The target was an N-acetyltransferase from Lactobacillales.

Target sequence: MPSIERTTIGSEEWQRAASIYVRYKVFVLERGIAKEDEFDQNDTEGRVYANLFIGEEPVSTGRFLPVGPGQARLTRIATLPNFRGKGYGKMIISSLEAYAREAGFHQLNIHSELTAKTFYESVGYQATSEVYQEDGEWCQTLTKFI

Starting minibinder sequence: MEEKLKKAFEELGFLDSGDEDKEFAFYILSDIYRAYGEELEKAGLTFEDVAQMVKEGNSDEIFLKVIYALMKIAEARKAQ

In silico complex, binder last:
């Protein structure tokens, strides 16, 4: 039977809790990032999160972070290991982009690890910075004008 | 303000558990119950029951129940 995917976007407390659930499993447990570094000051009331649910379990997430007039970062993009390779990350990006357009944003940036660069390029993001190090990982800022 | 929550966590042994997952669960659950505890209790998720389940190692299951209960609370508010 095909899975029934349900994507949500908003700033309700359950949406933040769902995002934290996915991010804890991926970034803290799988990748070993300290929880104090993963959950930051931007995880506050009013923050917008996209989540994709299979049944009652959130399995993919992303956080929308305004950074200037008409500009936002897409941050904290993660998908649970057993749910990768199914297009869920693209669905999360699409949901965040639709929200951004409706809210009047014209430029979206992603601080991408180089290992994820090809994925973001496949959904229309392009490099707009030199390669740099961030927290011990090689990264590059990718941008999409919407 | 949060003294009932802190006392309950102390009585259940969360504060000195040495288990990073339980300390994280305590951090997140205490913040949620501080903000929404009355509504969650009306939905049948008392803080004591949730804390006991986390202590017994059911962290994933209880996070999913809390997420679901918060979703139903938000739906009920929109229906008013």
């Amino acid at each position: 039977m095909p899975s029934i995917e349900r994507t949500t976007i908003g700033s309700e407390e359950w949406q933040r809790a769902a995002s934290i659930y996915v991010r804890y499993k991926v970034f803290v447990l799988e990748r070993g990032i300290a929880k104090e570094d993963e959950f930051d000051q931007n995880d506050t009331e009013g923050r917008v999160y996209a989540n994709l649910f299979i049944g009652e379990e959130p399995v993919s997430t992303g956080r929308f972070l305004p950074v200037g007039p008409g500009q936002a970062r897409l941050t904290r993009i993660a998908t649970l290991p057993n749910f990768r390779g199914k297009g869920y990350g693209k669905m999360i990006i699409s949901s965040l982009e639709a929200y951004a357009r409706e809210a009047g944003f014209h430029q979206l940036n992603i601080h991408s690890e180089l290992t994820a660069k090809t994925f973001y390029e496949s959904v229309g993001y392009q490099a707009t910075s030199e390669v740099y190090q961030e927290d011990g990982e090689w990264c590059q800022t990718l941008t999409k004008f919407i | 303000m949060e003294e009932k929550l802190k006392k309950a966590f102390e009585e259940l042994g969360f504060l000195d558990s040495g288990d990073e997952d339980k300390e994280f669960a305590f951090y997140i659950l205490s913040d949620i119950y501080r903000a929404y505890g009355e509504e969650l209790e009306k939905a049948g998720l008392t803080f004591e029951d949730v804390a006991q389940m986390v202590k017994e190692g059911n962290s994933d299951e209880i996070f999913l129940k809390v997420i679901y209960a918060l979703m139903k609370i938000a739906e009920a508010r929109k229906a008013q």

Every structure and binding outcome described here was computed, not measured.

The first mutant was p.Asp31Pro + p.Ile32Leu + p.Leu64Ile. In binder helix 2, Asp31 lay near the target's like-charged Glu13 and Ile32 had no lasting contact; in helix 4, Leu64 rested on target Tyr21 and Glu57. Predicted affinity rose sharply, making this the running best. Pro31 only grazed Glu13, Leu32 settled against target Glu13, Trp14 and Ala17, and Ile64 added target Glu56. Binder Tyr27 and Tyr36 also gained contacts. Relief of repulsion and better nonpolar packing probably helped, though no mutation was isolated.

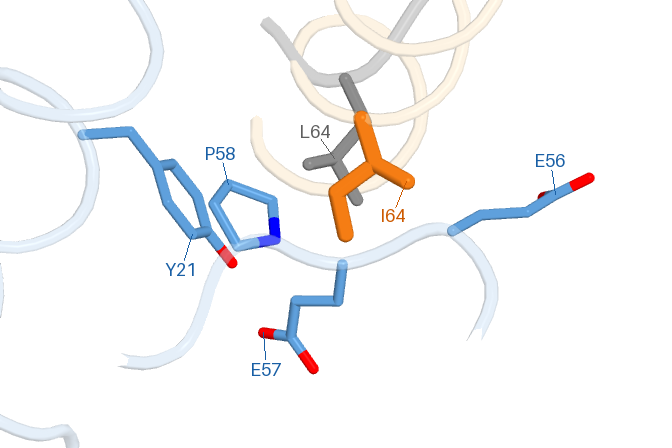
Mutation p.Leu64Ile, with the old side chain gray, the new one orange, and target Tyr21, Glu56, Glu57 and Pro58 blue. Only one of the repeated predictions is pictured each time, with dashes for its possible hydrogen bonds; the text counts only contacts that most of the models share.

Next, p.Phe24Trp enlarged a helix 2 ring that lay against target Ile20, Tyr24 and Phe39. The mutant ranked lower and was dropped. Tryptophan retained only Tyr24, suggesting that the bulkier indole fitted this hydrophobic patch poorly.

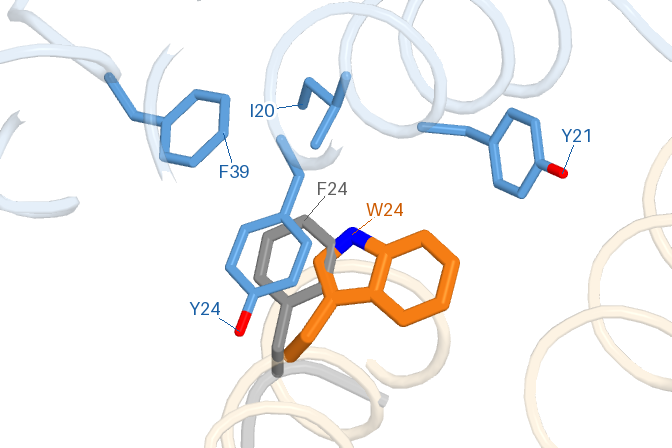
Mutation p.Phe24Trp beside target Ile20, Tyr21, Tyr24 and Phe39.

In helix 4, p.Ile67Ser + p.Tyr68Ser + p.Ala74Ser replaced an isoleucine touching target Ala17, Ala18 and Phe53, a tyrosine on target Glu56 and an alanine on target Trp14. It came out far behind in the prediction. Ser68 and Ser74 hydrogen-bonded to target Glu56 and Glu12, respectively, but Ser67 hardly reached the surface. The polar bonds probably could not repay the lost hydrophobic burial.

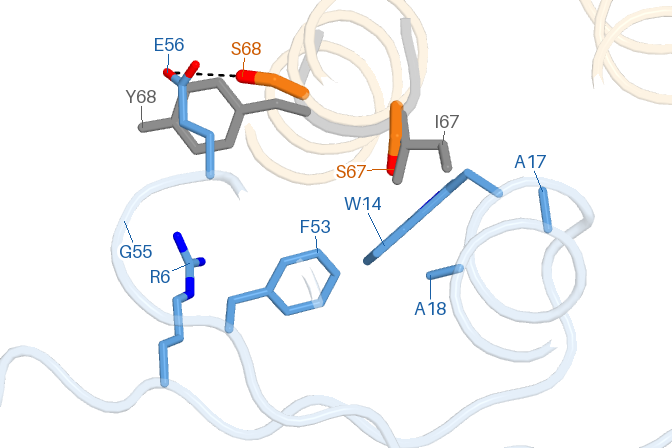
Mutations p.Ile67Ser + p.Tyr68Ser near target Trp14, Ala17, Ala18, Phe53 and Glu56.

With p.Asp60Glu, a helix 4 acid salt-bridged to target Lys25 grew longer. The predicted effect was neutral, so aspartate stayed. Glu60 kept the bridge and hydrogen-bonded to target Tyr21, but approached the target's negative Glu57, perhaps cancelling the benefit.

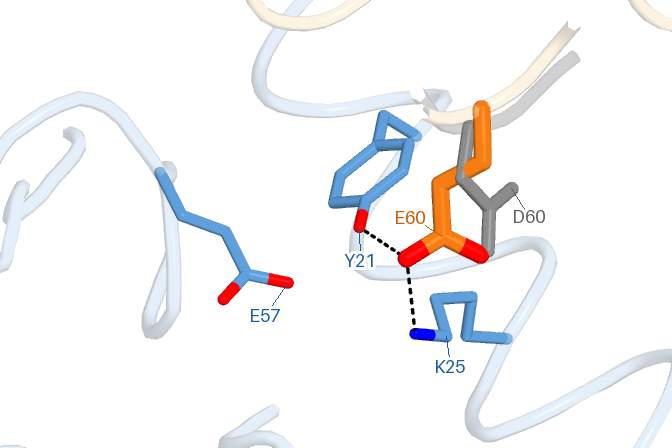
Mutation p.Asp60Glu with target Tyr21, Lys25 and Glu57.

The mutant p.Ile64His + p.Leu70Ser altered two helix 4 residues, the first touching target Tyr21, Glu56 and Glu57, the second target Trp14. It ranked higher and became the running best. His64 hydrogen-bonded to Tyr21, Ser70 largely released Trp14, and binder Lys78 formed a salt bridge with target Glu12. These polar gains may have outweighed the lost packing, but each mutation's share was unclear.

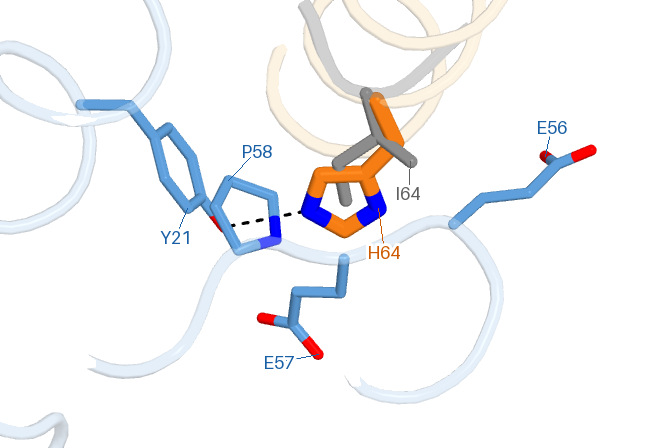
Mutation p.Ile64His beside target Tyr21, Glu56, Glu57 and Pro58.

Then p.Lys78Tyr replaced the helix 4 lysine paired with target Glu12. Predicted affinity fell, and lysine was retained. Tyrosine still touched and hydrogen-bonded to Glu12, which suggested that the positive charge itself mattered.

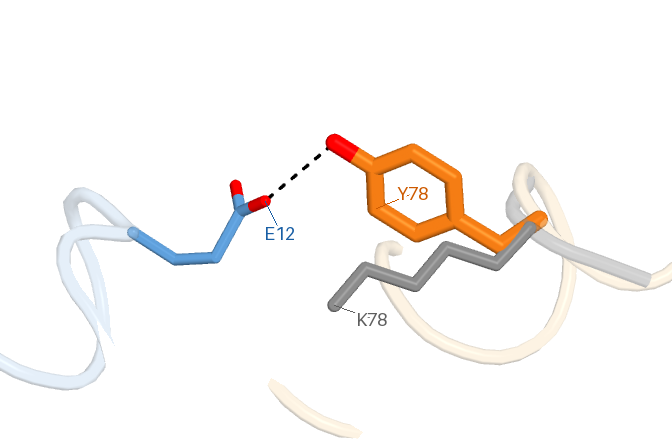
Mutation p.Lys78Tyr next to target Glu12.

In helix 3, p.Phe47Pro changed a residue with no persistent target contact. The predicted effect was positive, and the mutation was carried forward. Proline made no such contact either. Binder Phe24 now reached target Lys35, but the contacts offered no clear explanation.

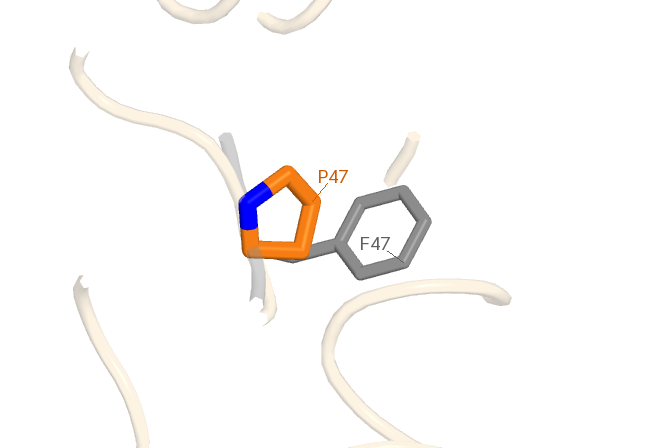
Mutation p.Phe47Pro, with no target residue close enough to draw.

Before p.Asp60Lys + p.Ile67Leu + p.Ser70Met, binder Asp60 paired with target Lys25, Ile67 covered target Ala17, Ala18 and Phe53, and Ser70 skimmed target Trp14. Predicted affinity fell steeply, and the mutant was discarded. Lys60 faced a like charge, Leu67 traded Phe53 for target Trp14 and Pro58, and Met70 leaned on Trp14. Binder Asp21 also lost its hydrogen bond to target Tyr24. Charge reversal was a plausible cause, though altered packing may have contributed.

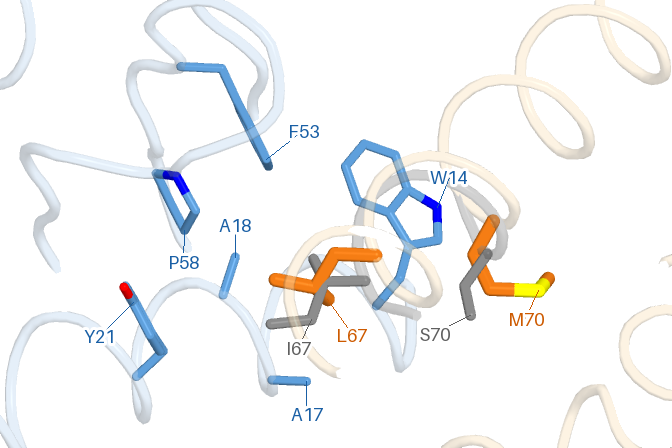
Mutations p.Ile67Leu + p.Ser70Met near target Trp14, Ala17, Ala18, Phe53 and Pro58.

The mutant p.Glu20Gly + p.Tyr68Ala + p.Met71Val trimmed a helix 2 acid salt-bridged to target Lys35, the tyrosine on target Glu56, and a helix 4 methionine spanning target Arg6 and Trp14. It ranked lower than the running best. Gly20 lost the bridge, Ala68 still met Glu56, and Val71 reached only Trp14. Shorter side chains probably covered the site less well.

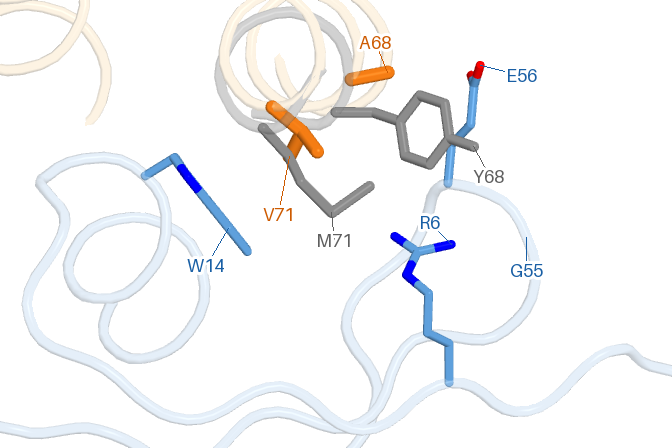
Mutations p.Tyr68Ala + p.Met71Val with target Arg6, Trp14, Gly55 and Glu56.

In p.Phe63Leu + p.His64Ile, both old helix 4 residues touched target Tyr21, with histidine also hydrogen-bonding to it and contacting target Glu57. This mutant came out ahead in the prediction and became the running best. Both replacements stayed on Tyr21, Ile64 regained target Glu56, and binder Ile67 now reached Tyr21 too. The aliphatic residues may have fitted well together around that ring, making the hydrogen bond dispensable.

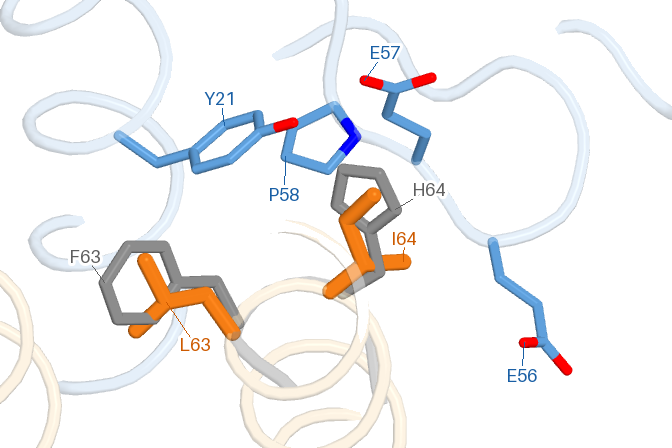
Mutations p.Phe63Leu + p.His64Ile beside target Tyr21, Glu56, Glu57 and Pro58.

On its own, p.Glu20Gly removed a side chain that by now only brushed target Tyr24 and Lys35. Predicted affinity held about level, and glutamate stayed. Glycine made equally faint contacts; apparently there was little left to lose.

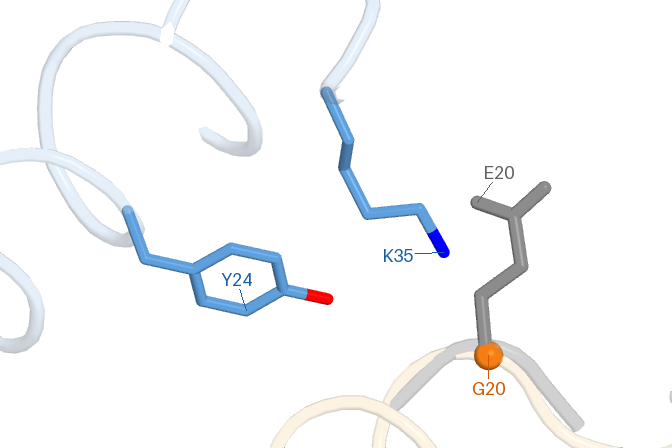
Mutation p.Glu20Gly near target Tyr24 and Lys35.

One residue along helix 2, p.Asp21Pro replaced the hydrogen-bond partner of target Tyr24. It ranked about the same and was not adopted. Proline scarcely met that tyrosine, so the bond seemed to contribute little on balance.

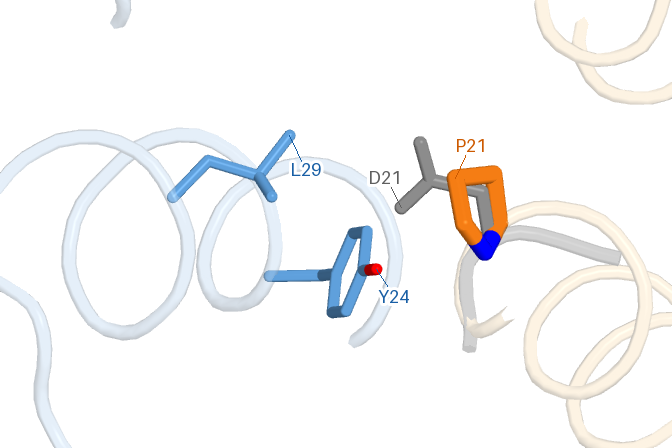
Mutation p.Asp21Pro with target Tyr24 and Leu29.

The mutant p.Glu20Ala + p.Ile64Asn + p.Ser70Val changed the glutamate grazing target Tyr24 and Lys35, the isoleucine on target Tyr21, Glu56 and Glu57, and the serine skimming target Trp14. The predicted effect was negative, leaving the running best in place. Ala20 remained peripheral, Asn64 hydrogen-bonded to Tyr21 but packed only against Glu57, and Val70 met Trp14. Binder Ala35 and Tyr36 lost packing against the target's Glu13–Trp14 stretch, which may have been part of the cost.

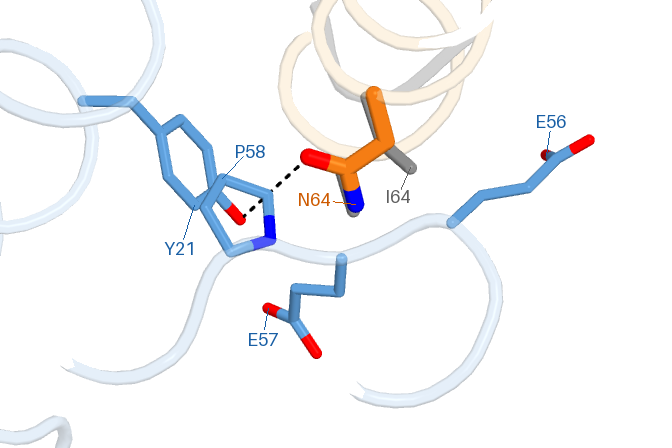
Mutation p.Ile64Asn beside target Tyr21, Glu56, Glu57 and Pro58.

In helix 2, p.Tyr27Phe + p.Leu32Phe altered a tyrosine on target Ile20 and the leucine against target Glu13, Trp14 and Ala17. The mutant ranked far lower and was set aside. Phe27 had no stable contact, Phe32 and binder Ala35 lost Glu13, and binder Tyr36 no longer lay on Trp14. The larger ring at position 32 may have displaced the helix, although the missing hydroxyl at 27 could also have mattered.

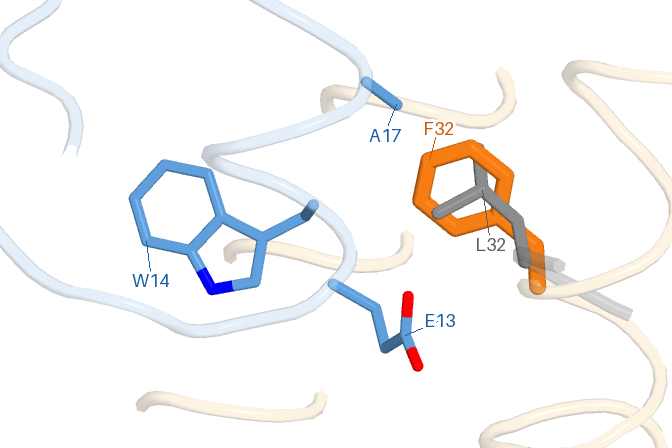
Mutation p.Leu32Phe with target Glu13, Trp14 and Ala17.

Next came p.Glu20Ala + p.Ala35Glu + p.Ile64Phe. Binder Glu20 had brushed target Tyr24 and Lys35, Ala35 in helix 2 had touched target Glu13, and Ile64 had covered target Tyr21, Glu56 and Glu57. The prediction was essentially a tie, so the running best stood. Ala20 stayed marginal, Glu35 and Phe64 kept their predecessors' partners, and binder Lys65 gained a salt bridge to Glu56. The mutations were either tolerated or offset one another.

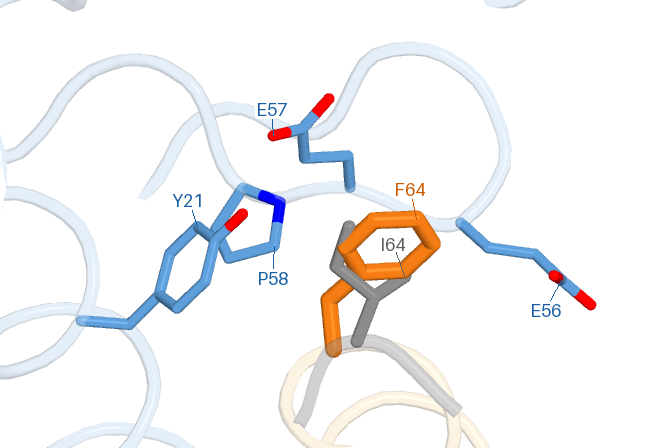
Mutation p.Ile64Phe near target Tyr21, Glu56, Glu57 and Pro58.

In a binder loop, p.Phe14Ile replaced a residue lacking any consistent target contact. Predicted affinity rose, giving a new running best. Isoleucine also stayed off the target, so the contacts did not explain the gain.

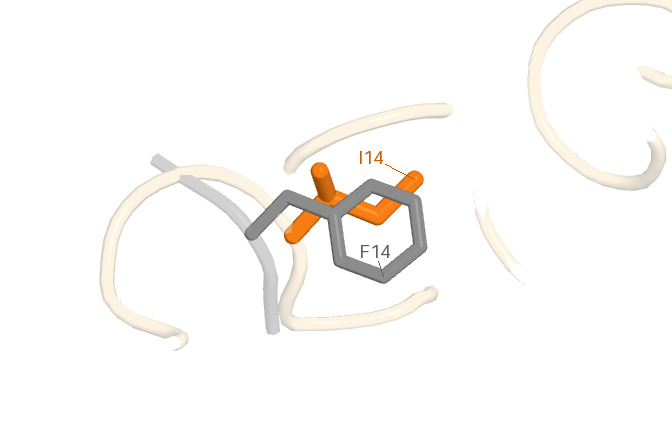
Mutation p.Phe14Ile, with no target residue close enough to draw.

With p.Ile64Lys, a positive charge replaced the isoleucine against target Tyr21, Glu56 and Glu57. Predicted affinity hardly moved, and isoleucine was kept. Lysine lay along Tyr21 and Glu57 without forming a salt bridge; its hydrocarbon stem probably supplied enough packing.

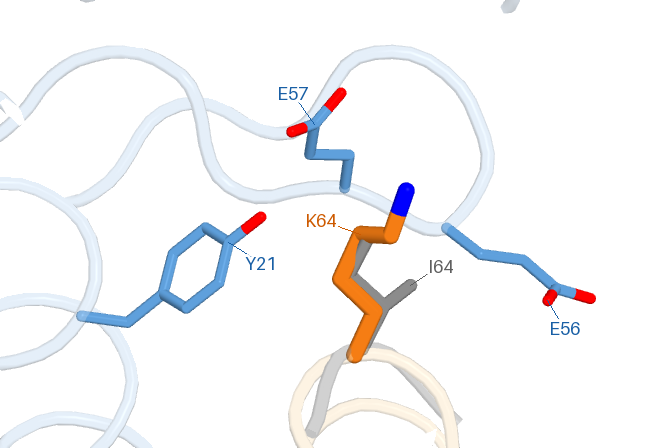
Mutation p.Ile64Lys beside target Tyr21, Glu56 and Glu57.

The mutation p.Phe24Ile removed the ring touching target Ile20, Tyr24, Lys35 and Phe39. It came out even in the prediction, and phenylalanine remained. Isoleucine kept all but Ile20, while binder Glu23 paired with Lys35 and binder Tyr27 reached Phe39. A smaller hydrophobic residue apparently sufficed, perhaps with help from these neighbors.

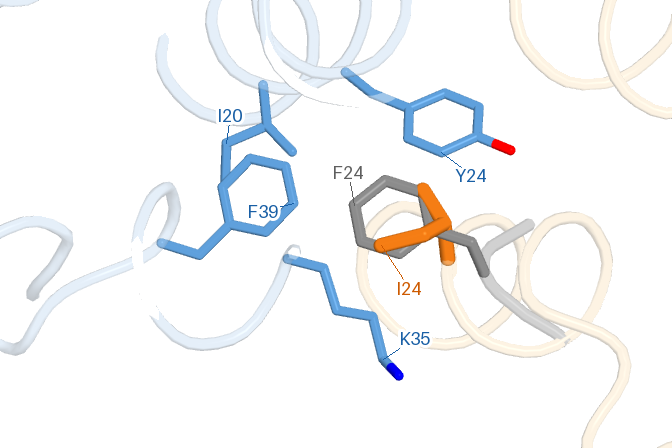
Mutation p.Phe24Ile with target Ile20, Tyr24, Lys35 and Phe39.

The best design overall carried p.Phe14Ile + p.Asp31Pro + p.Ile32Leu + p.Phe47Pro + p.Phe63Leu + p.Leu64Ile + p.Leu70Ser. It ranked far higher than the start, and its interface was predicted with confidence.

Final sequence: MEEKLKKAFEELGILDSGDEDKEFAFYILSPLYRAYGEELEKAGLTPEDVAQMVKEGNSDEILIKVIYASMKIAEARKAQ

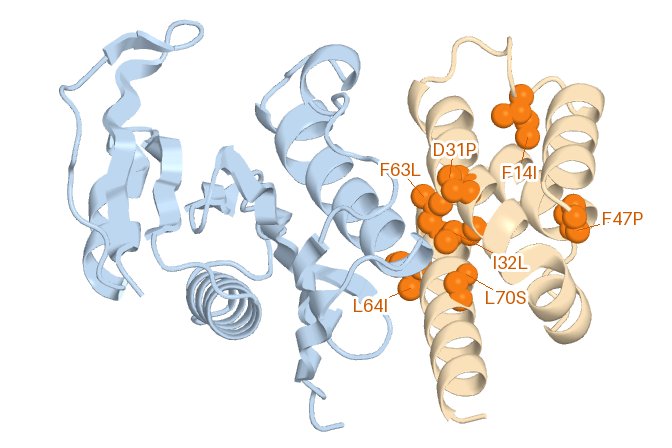
The whole final complex, with the target pale blue, the binder pale orange and side chains differing from the start as orange spheres.

Overall, the predictions favored medium-sized nonpolar side chains against the target helix running through Trp14, Ala17 and Tyr21. Binder Ile28, Leu32, Leu63, Ile67 and Met71 supplied them, with Tyr36 against target Glu13 and Trp14. Binder position 24 accepted phenylalanine or isoleucine, while position 64 tolerated varied chemistry. Around this core, the favored designs matched charges, placing Lys78 by target Glu12, an acid at 60 by target Lys25, and an uncharged residue at 31 by target Glu13. Binder Glu20 and Asp21 seemed replaceable, whereas Ile14 and Pro47 helped for reasons the contacts left open.

The predictions argued directly against tryptophan at binder position 24 and tyrosine at 78. Phenylalanine at 32, lysine at 60 and serine or leucine at 67 also looked best avoided, although each appeared only alongside other mutations. New hydrogen bonds did not reliably compensate for lost packing or charge pairing.